# Fitting a nanobody to ribosome-binding factor A

The surface of bacterial ribosome-binding factor A mixes charged, polar and oily groups. A binder must cover the oily ones while replacing the hydrogen bonds that polar groups lose as water leaves. Here a nanobody is adapted to that problem in rounds of swaps, each tested against the parent, the best design so far. All structures and binding changes are computed, and none is confirmed by measurement.

Target: MARIRIGRLESELTKIITRTISAKLRDKNLAFITIRNLELSNDMSYAKIFYTFIGKMNKKNVQTALEKSSGVFKSEIAKAKFMRKIPNLIFQFDDISEKTRSLDDIFEKIHAEQDKNENT

Starting nanobody: QVQLVESGGGLVQAGGSLRLSCAASGSTSGIDRMGWYRQAPGKERELVAAIILSVGRTYYADSVKGRFTISRDNAKNTVYLQMNSLKPEDTAVYYCAASYLYDPTGYWGQGTQVTVSS

In silico complex, binder last:
Amino acid sequence: MARIRIGRLESELTKIITRTISAKLRDKNLAFITIRNLELSNDMSYAKIFYTFIGKMNKKNVQTALEKSSGVFKSEIAKAKFMRKIPNLIFQFDDISEKTRSLDDIFEKIHAEQDKNENT
Amino acid sequence: QVQLVESGGGLVQAGGSLRLSCAASGSTSGIDRMGWYRQAPGKERELVAAIILSVGRTYYADSVKGRFTISRDNAKNTVYLQMNSLKPEDTAVYYCAASYLYDPTGYWGQGTQVTVSS
């Protein structure tokens, strides 16, 4: 039960944060950000938000832009009125290639797979 | 899959202008963001300009602000980059980029060369 409720809240938070980035934030570092996943703590005090971006962006600048925008995110979450307690937001870069590599991709990477990688 | 085709690159003298086009075709439904990156020899690919298609919000690198303008043709899934007051430092391969709202995969065109002579 608690896990199902957490999953619903994580989904709603993900939607709000994604829309806020697209609709309300003007920082160029956030132009191509995608929210990958969100993990809400059991007591709902923290939300860990995993993001990625396309292209070669400065990770520190992206991270700073997200953190600086935390107030805007929290305001939008509050307006949706689906949570009494607004969690602290922790943004963490999540390299899709790195997760794929941790499965079994390290060996495949050695084969120099050029047709499937980031050129799309 | 979406395909992105750039056009409009070329050789131009400093102070001149060029207009780049990027047409998206294929699975274009759901594209949320389009924009331009560039890569000069020996440098990393950098964001030049971007537009959020749903709301028309634009973004520019500081180095091009006031000189470049990104725009769109809603009917054709096409974005344009008007480049004015070009400088030799703008010499690069310019790539069109697109992404979907909830899809972390980015899509890139093949690139178009822009060369600005002094």

Numbering is sequential along each chain, not an antibody scheme. Residues belong to the binder unless marked as the target's.

## 1. Arg33Asp, Ile52Leu, Pro104Asn and Thr105Phe

These swaps span all three binding loops, CDR1 to CDR3. The starting design has no reliable placement on the target, so the old contacts are unknown. With the four swaps, predicted association deteriorates. The variant is equally unplaced, and the starting design remains the parent.

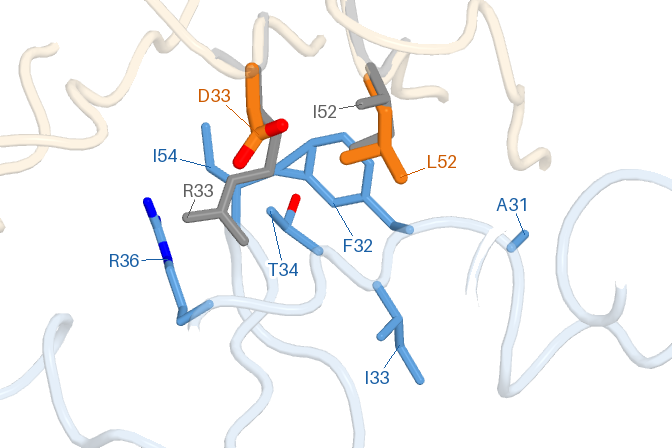
Arg33Asp and Ile52Leu near target Phe32 and Thr34, with old side chains gray, new ones orange and the target blue. Dashes in these pictures mark polar contacts in a single prediction; the text counts only contacts that most of the models share.

## 2. Leu101Glu

An acid replaces a CDR3 leucine with no established partner. Of the two designs, the parent is the better predicted binder and stays. The variant's position is too uncertain to suggest why.

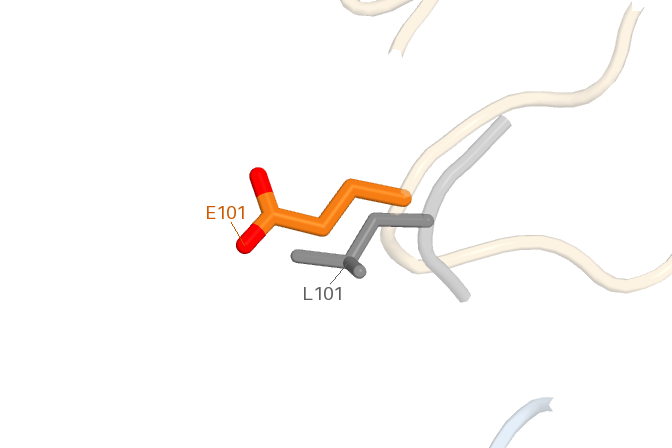
Leu101Glu, with no target residue close enough to draw.

## 3. Gly106Asp

A flexible CDR3 glycine, its contacts unknown, gains a charged side chain. Relative to the parent, the variant is predicted to bind worse and is dropped. No trustworthy interface emerges to explain this.

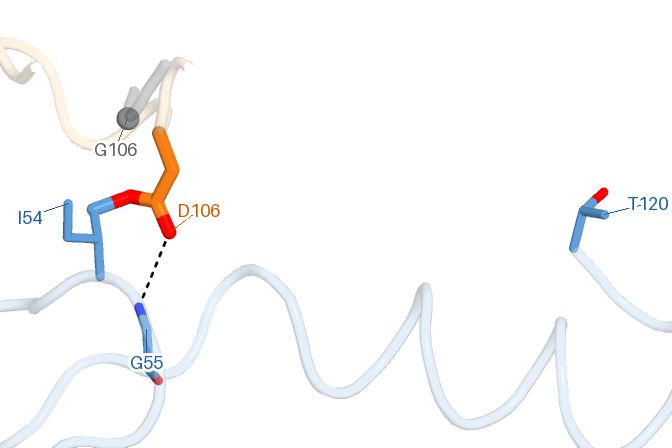
Gly106Asp near target Ile54 and Gly55.

## 4. Ala50Thr

Consider Ala50 in CDR2, also without known contacts, exchanged for the larger, polar threonine. The swap hurts predicted binding and is discarded. The docking remains unresolved, as does the cause.

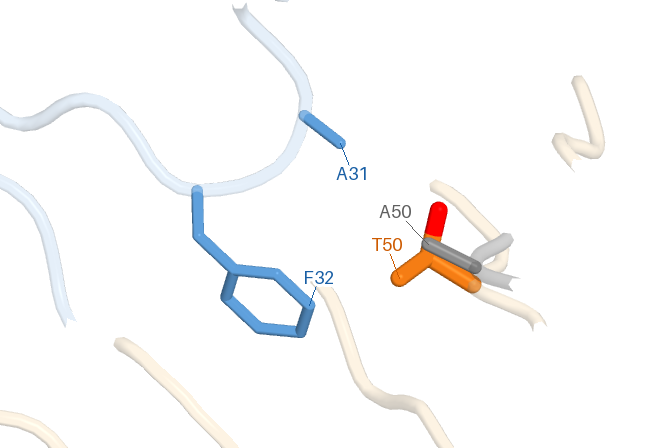
Ala50Thr near target Ala31 and Phe32.

## 5. Ser99Gln and Leu101Ile

Neither old CDR3 residue has a defined partner. With both swaps, predicted association improves greatly, and the variant becomes the parent.

A credible complex now appears. Gln99 lies against target Phe32 and hydrogen-bonds to target Thr34, while Ile101 rests on target Thr18. Glutamine's longer reach may let it serve a nonpolar and a polar neighbour at once, although the two swaps cannot be credited separately.

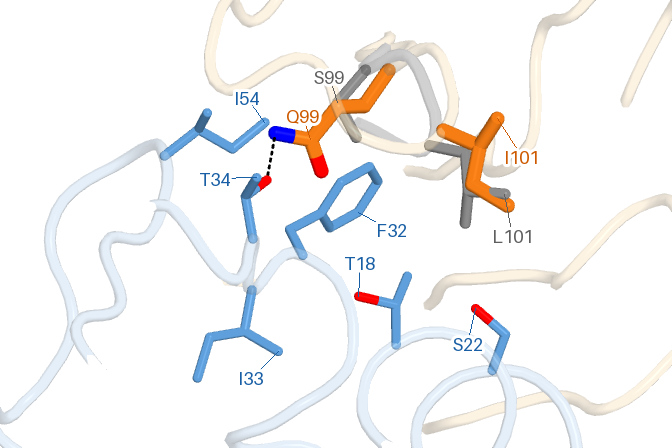
Ser99Gln and Leu101Ile near target Thr18, Phe32 and Thr34.

## 6. Asp32Asn, Met34Arg, Arg57Phe and Tyr59Phe

In CDR1, Asp32 hydrogen-bonds to target Ser22 and Met34 grazes target Phe32. In CDR2, Arg57 bonds to the target's Ala23 backbone but sits against its like-charged Arg26. Tyr59 bonds to the target's Leu25 backbone and covers the adjoining loop. Of the two designs, the variant is the better predicted binder and takes over as parent.

Phe57 lies across target Ala23, Lys24 and Arg26, and Phe59 still covers target Arg26, Asp27, Lys28 and Ala31. Asn32 and Arg34 make only glancing contact. Arg33 gains a hydrogen bond to target Ser22, and Val55 meets target Ala23. Relief of charge repulsion plausibly contributes, but no swap is isolated.

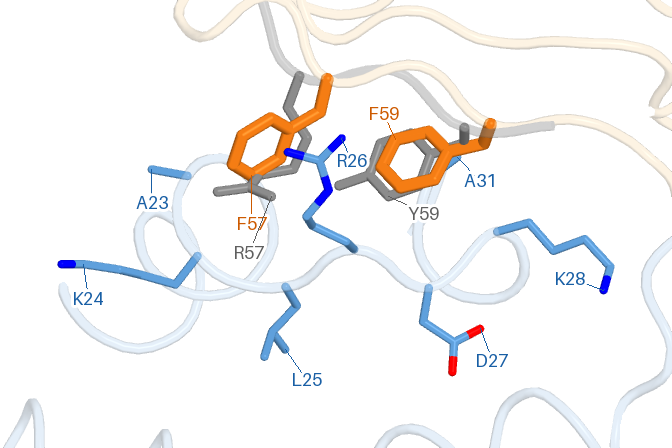
Arg57Phe and Tyr59Phe beside the target's Ala23 to Lys28 and Ala31.

## 7. Arg33Lys, Arg34Asn, Gly35Met and Ala97Val

Arg33 hydrogen-bonds to the target's Ser22, Thr34 and the backbone of its Ala31 and Ile33. All four old residues meet target Phe32, Arg34 and Gly35 only faintly. Relative to the parent, the variant is predicted to bind far worse and is dropped.

No dependable complex remains. Lysine cannot reproduce arginine's spread of hydrogen bonds, and added bulk at 35 and 97 may crowd the target's ring.

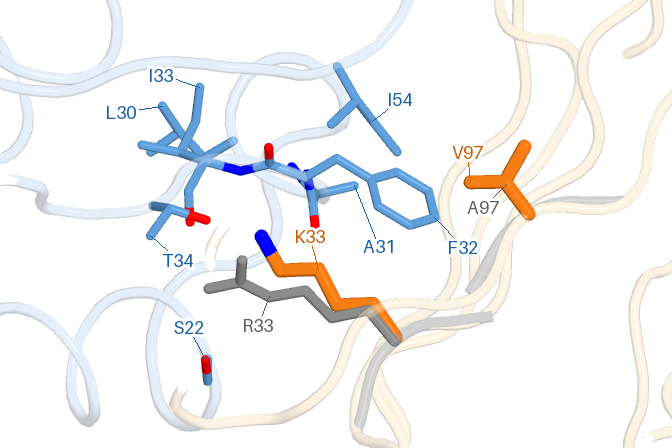
Arg33Lys and Ala97Val near target Ser22, Ala31, Phe32 and Ile33.

## 8. Tyr100Gly

Consider removing the side chain of Tyr100, a CDR3 residue with no steady hold on the target. This helps predicted binding, and the variant becomes the parent.

Gly100 has no steady contact either, but the backbone of Asp103 gains a hydrogen bond to target Thr34. Glycine may free the loop to settle closer.

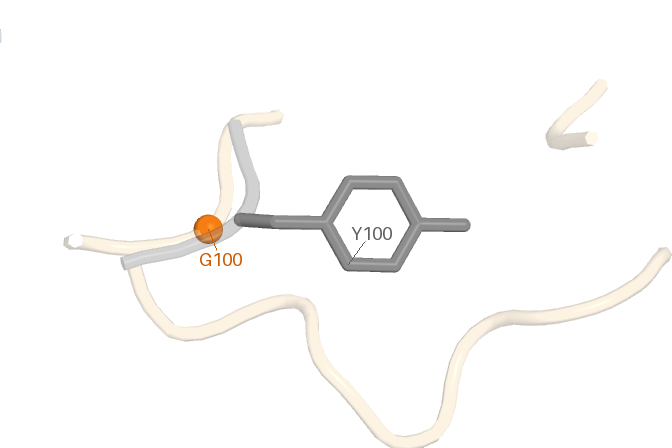
Tyr100Gly, with no target residue close enough to draw.

## 9. Phe59Tyr

Phe59, covering target Arg26, Asp27, Lys28 and Ala31, regains its hydroxyl. With this swap, predicted association deteriorates sharply, so the parent stays.

The nanobody docks differently, placing Tyr59 against target Phe32, Gly55, Lys56 and Met57, with a hydrogen bond to the target's Lys56 backbone. Tyrosine fitted the original loop in round 5, so its cost probably depends on the swaps made since.

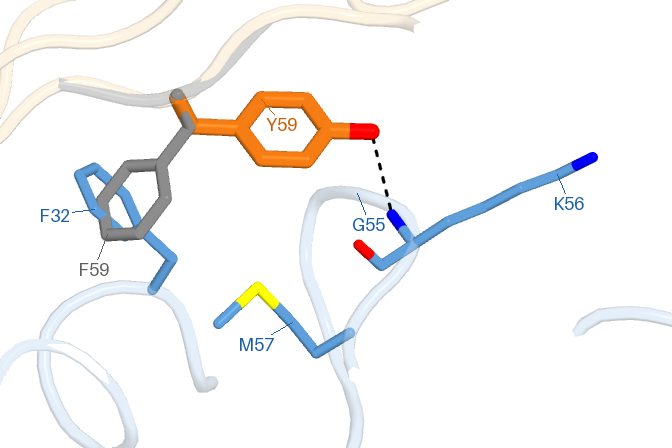
Phe59Tyr near target Phe32, Gly55, Lys56 and Met57.

## 10. Arg34Val

Arg34 only brushes target Phe32. Of the two designs, the parent is the better predicted binder and is kept.

Val34 brushes the same ring, but contacts vanish elsewhere: Arg45 with the target's Lys56 backbone, Leu47 with target Met57, and Ala97 with target Phe32. Position 34 may support the interface indirectly.

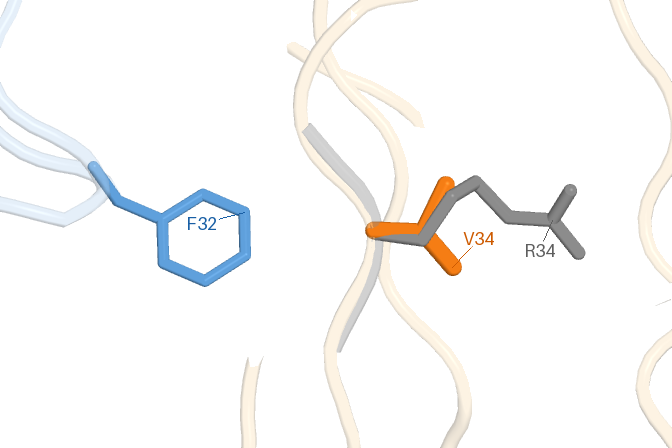
Arg34Val near target Phe32.

## 11. Asp103Thr

Asp103 hydrogen-bonds to target Thr34 through its backbone. Relative to the parent, the threonine variant is predicted to bind worse and is set aside. That bond survives, so the contacts leave the loss unexplained.

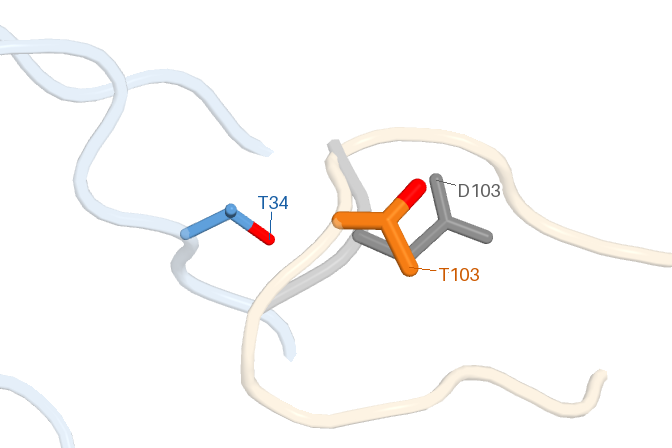
Asp103Thr near target Thr34.

## 12. Arg34Ser, Phe57Arg, Phe59Tyr and Asp103Ser

Here the two CDR2 rings flanking target Arg26 revert, while serine replaces Arg34, near target Phe32, and Asp103, bonded to target Thr34. The combination badly hurts predicted binding and is discarded.

The binder has no clear placement. Renewed repulsion from target Arg26 may contribute, though Phe59Tyr was already costly alone.

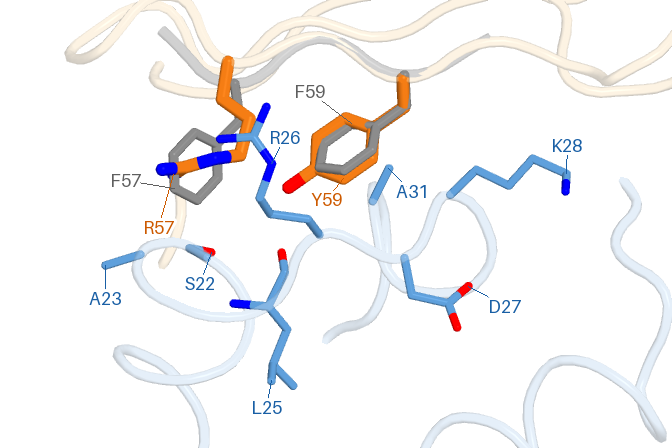
Phe57Arg and Phe59Tyr near target Ala23, Arg26 and Lys28.

## 13. Arg33Ile, Phe59Val, Ile101Lys and Gly106Met

Arg33 bonds to the target's Ser22 and backbone, Phe59 covers the target's Arg26 loop, and Ile101 rests on target Thr18. Gly106 has no lasting contact. With these swaps, predicted association falls steeply, and the parent stays.

The docking becomes uncertain. Isoleucine's side chain cannot hydrogen-bond, valine covers less than a ring, and lysine puts charge into a packing contact. Any of these could matter.

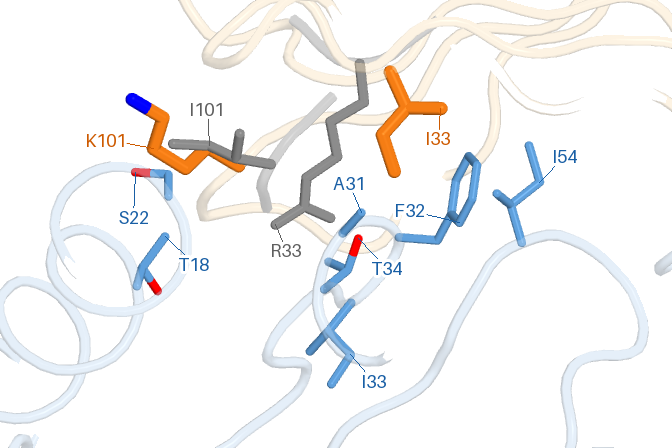
Arg33Ile and Ile101Lys near target Thr18, Ser22 and Phe32.

## 14. Asp103Asn and Gly106Leu

Asp103 holds its backbone bond to target Thr34, while Gly106 touches nothing consistently. Of the two designs, the parent is by far the better predicted binder and is retained.

Leu106 reaches target Phe32, but the binder shifts. Asn103 loses steady contact, framework Tyr37 leaves target Ile54 and Gly55, and Leu47 leaves target Met57. The new contact may come at the expense of the wider fit.

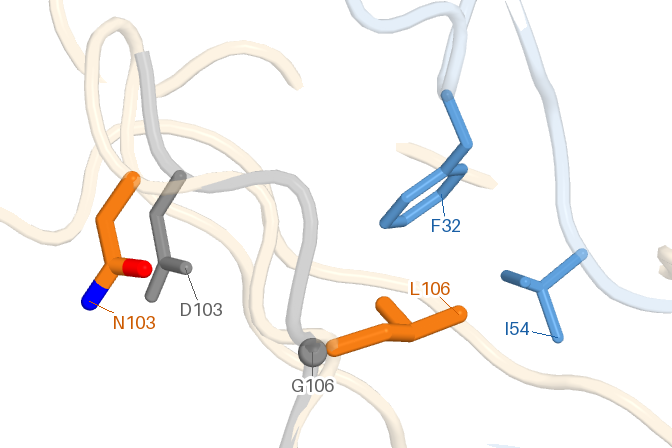
Asp103Asn and Gly106Leu near target Phe32 and Ile54.

## 15. Arg34Ile, Gln99Asp, Ile101His and Asp103Thr

Gln99 touches target Phe32 and Ile54 and, like Asp103, bonds to target Thr34. Ile101 meets target Thr18, and Arg34 skims target Phe32. Relative to the parent, the variant is predicted to bind far worse and is dropped.

No reliable interface remains. Aspartate, short and charged, probably suits glutamine's partly oily niche poorly, but it is only one suspect.

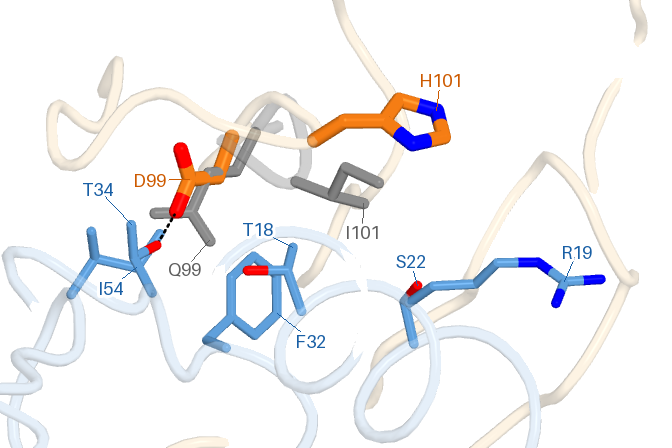
Gln99Asp and Ile101His near target Thr18, Phe32, Thr34 and Ile54.

## 16. Asn32Asp, Gly35Leu, Ala97Gly and Ile101Val

Consider Asn32, lightly touching target Ser22, Gly35 and Ala97, beside target Phe32, and Ile101, on target Thr18. Swapping all four greatly hurts predicted binding, and the parent stays.

The variant finds no convincing position. Leucine may crowd target Phe32, while the smaller residues at 97 and 101 may give up packing.

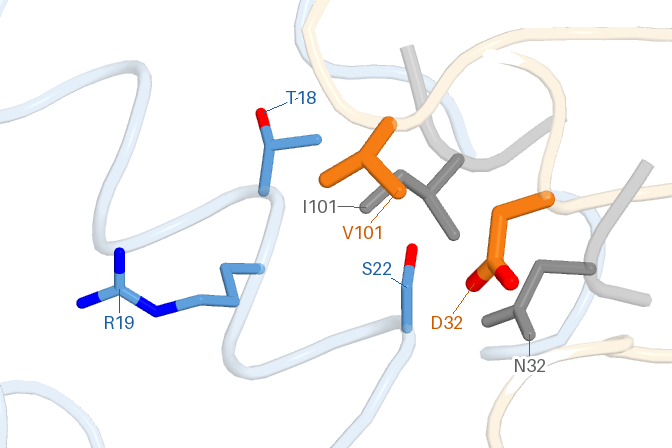
Asn32Asp and Ile101Val near target Thr18, Arg19 and Ser22.

## 17. Arg33Thr

Arg33 lies against target Phe32 and bonds to the target's Ser22 and its Ala31 and Ile33 backbone. With threonine, predicted association deteriorates markedly, so the swap is discarded.

Thr33 keeps the contacts with target Ala31 and Phe32 but loses the other bonds. The backbone at 100 and 101 gains bonds to target Thr34 and Ile35, yet Glu44, Arg45 and Leu47 lose contacts with target Lys56 and Met57. Arginine's reach and multiple donors probably help align the whole interface.

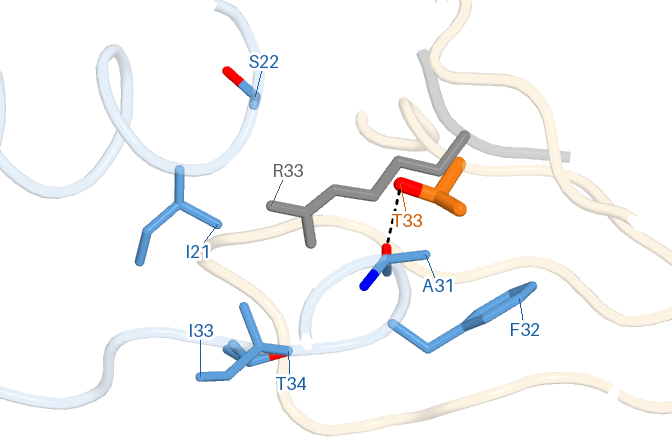
Arg33Thr near target Ser22, Ala31, Phe32 and Ile33.

## 18. Phe59Tyr and Gly106Gln

Phe59 covers the target's Arg26 loop, and Gly106 has no regular partner. Of the two designs, the parent is much the better predicted binder and stays. The variant cannot be placed reliably. This agrees with round 9 and leaves glutamine's own effect unknown.

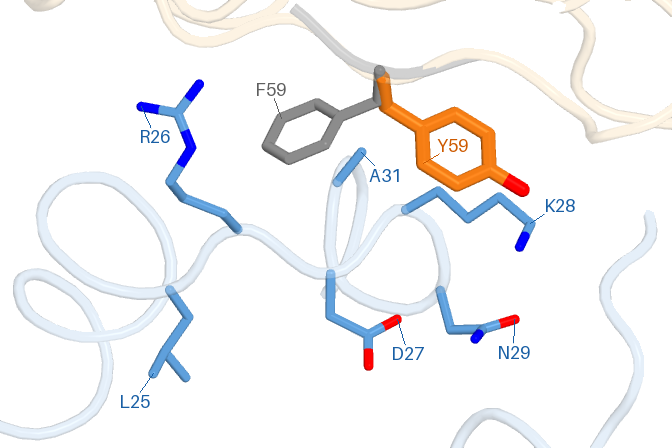
Phe59Tyr near target Arg26, Asp27, Lys28 and Ala31.

## What the target asks of a binder

The best design comes from round 8 and carries Asp32Asn, Met34Arg, Arg57Phe, Tyr59Phe, Ser99Gln, Tyr100Gly and Leu101Ile. It is predicted to bind far better than the start, through a confidently modelled interface.

Final nanobody: QVQLVESGGGLVQAGGSLRLSCAASGSTSGINRRGWYRQAPGKERELVAAIILSVGFTFYADSVKGRFTISRDNAKNTVYLQMNSLKPEDTAVYYCAAQGIYDPTGYWGQGTQVTVSS

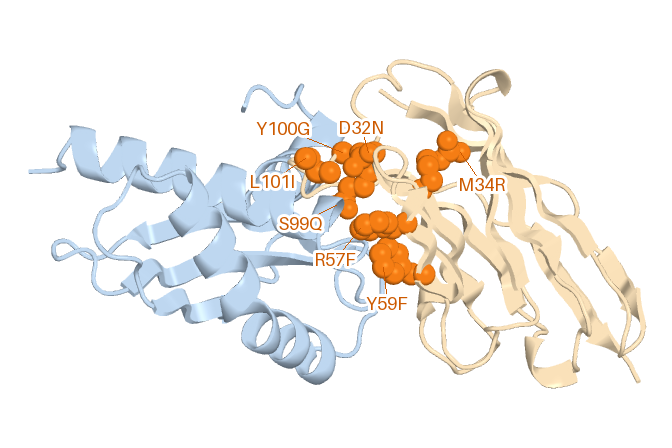
The final complex, with the target pale blue, the binder pale orange and the changed side chains as orange spheres.

The predictions favor enclosing target Phe32 with Arg33, Tyr37, Leu47, Gln99 and the small Ala50 and Ala97. Long hydrogen-bonding side chains suit 33 and 99, reaching the target's backbone, Ser22 and Thr34. Phenylalanines at 57 and 59 suit the target's Arg26 region, and nonpolar Ile101 suits its Thr18. The framework contributes too: Glu44 and Asp62 form salt bridges with target Lys56 and Lys28, and Trp108 covers target Ile54 and Gly55.

Residues with little side-chain contact also count, with glycine favored at 100, arginine at 34 and aspartate at 103. The predictions argue against shortening Arg33 or restoring the hydroxyl at 59 in this design. Less certainly, since the evidence comes mostly from combined swaps, they discourage positive charge at 57 and added bulk at 35, 97 or 106.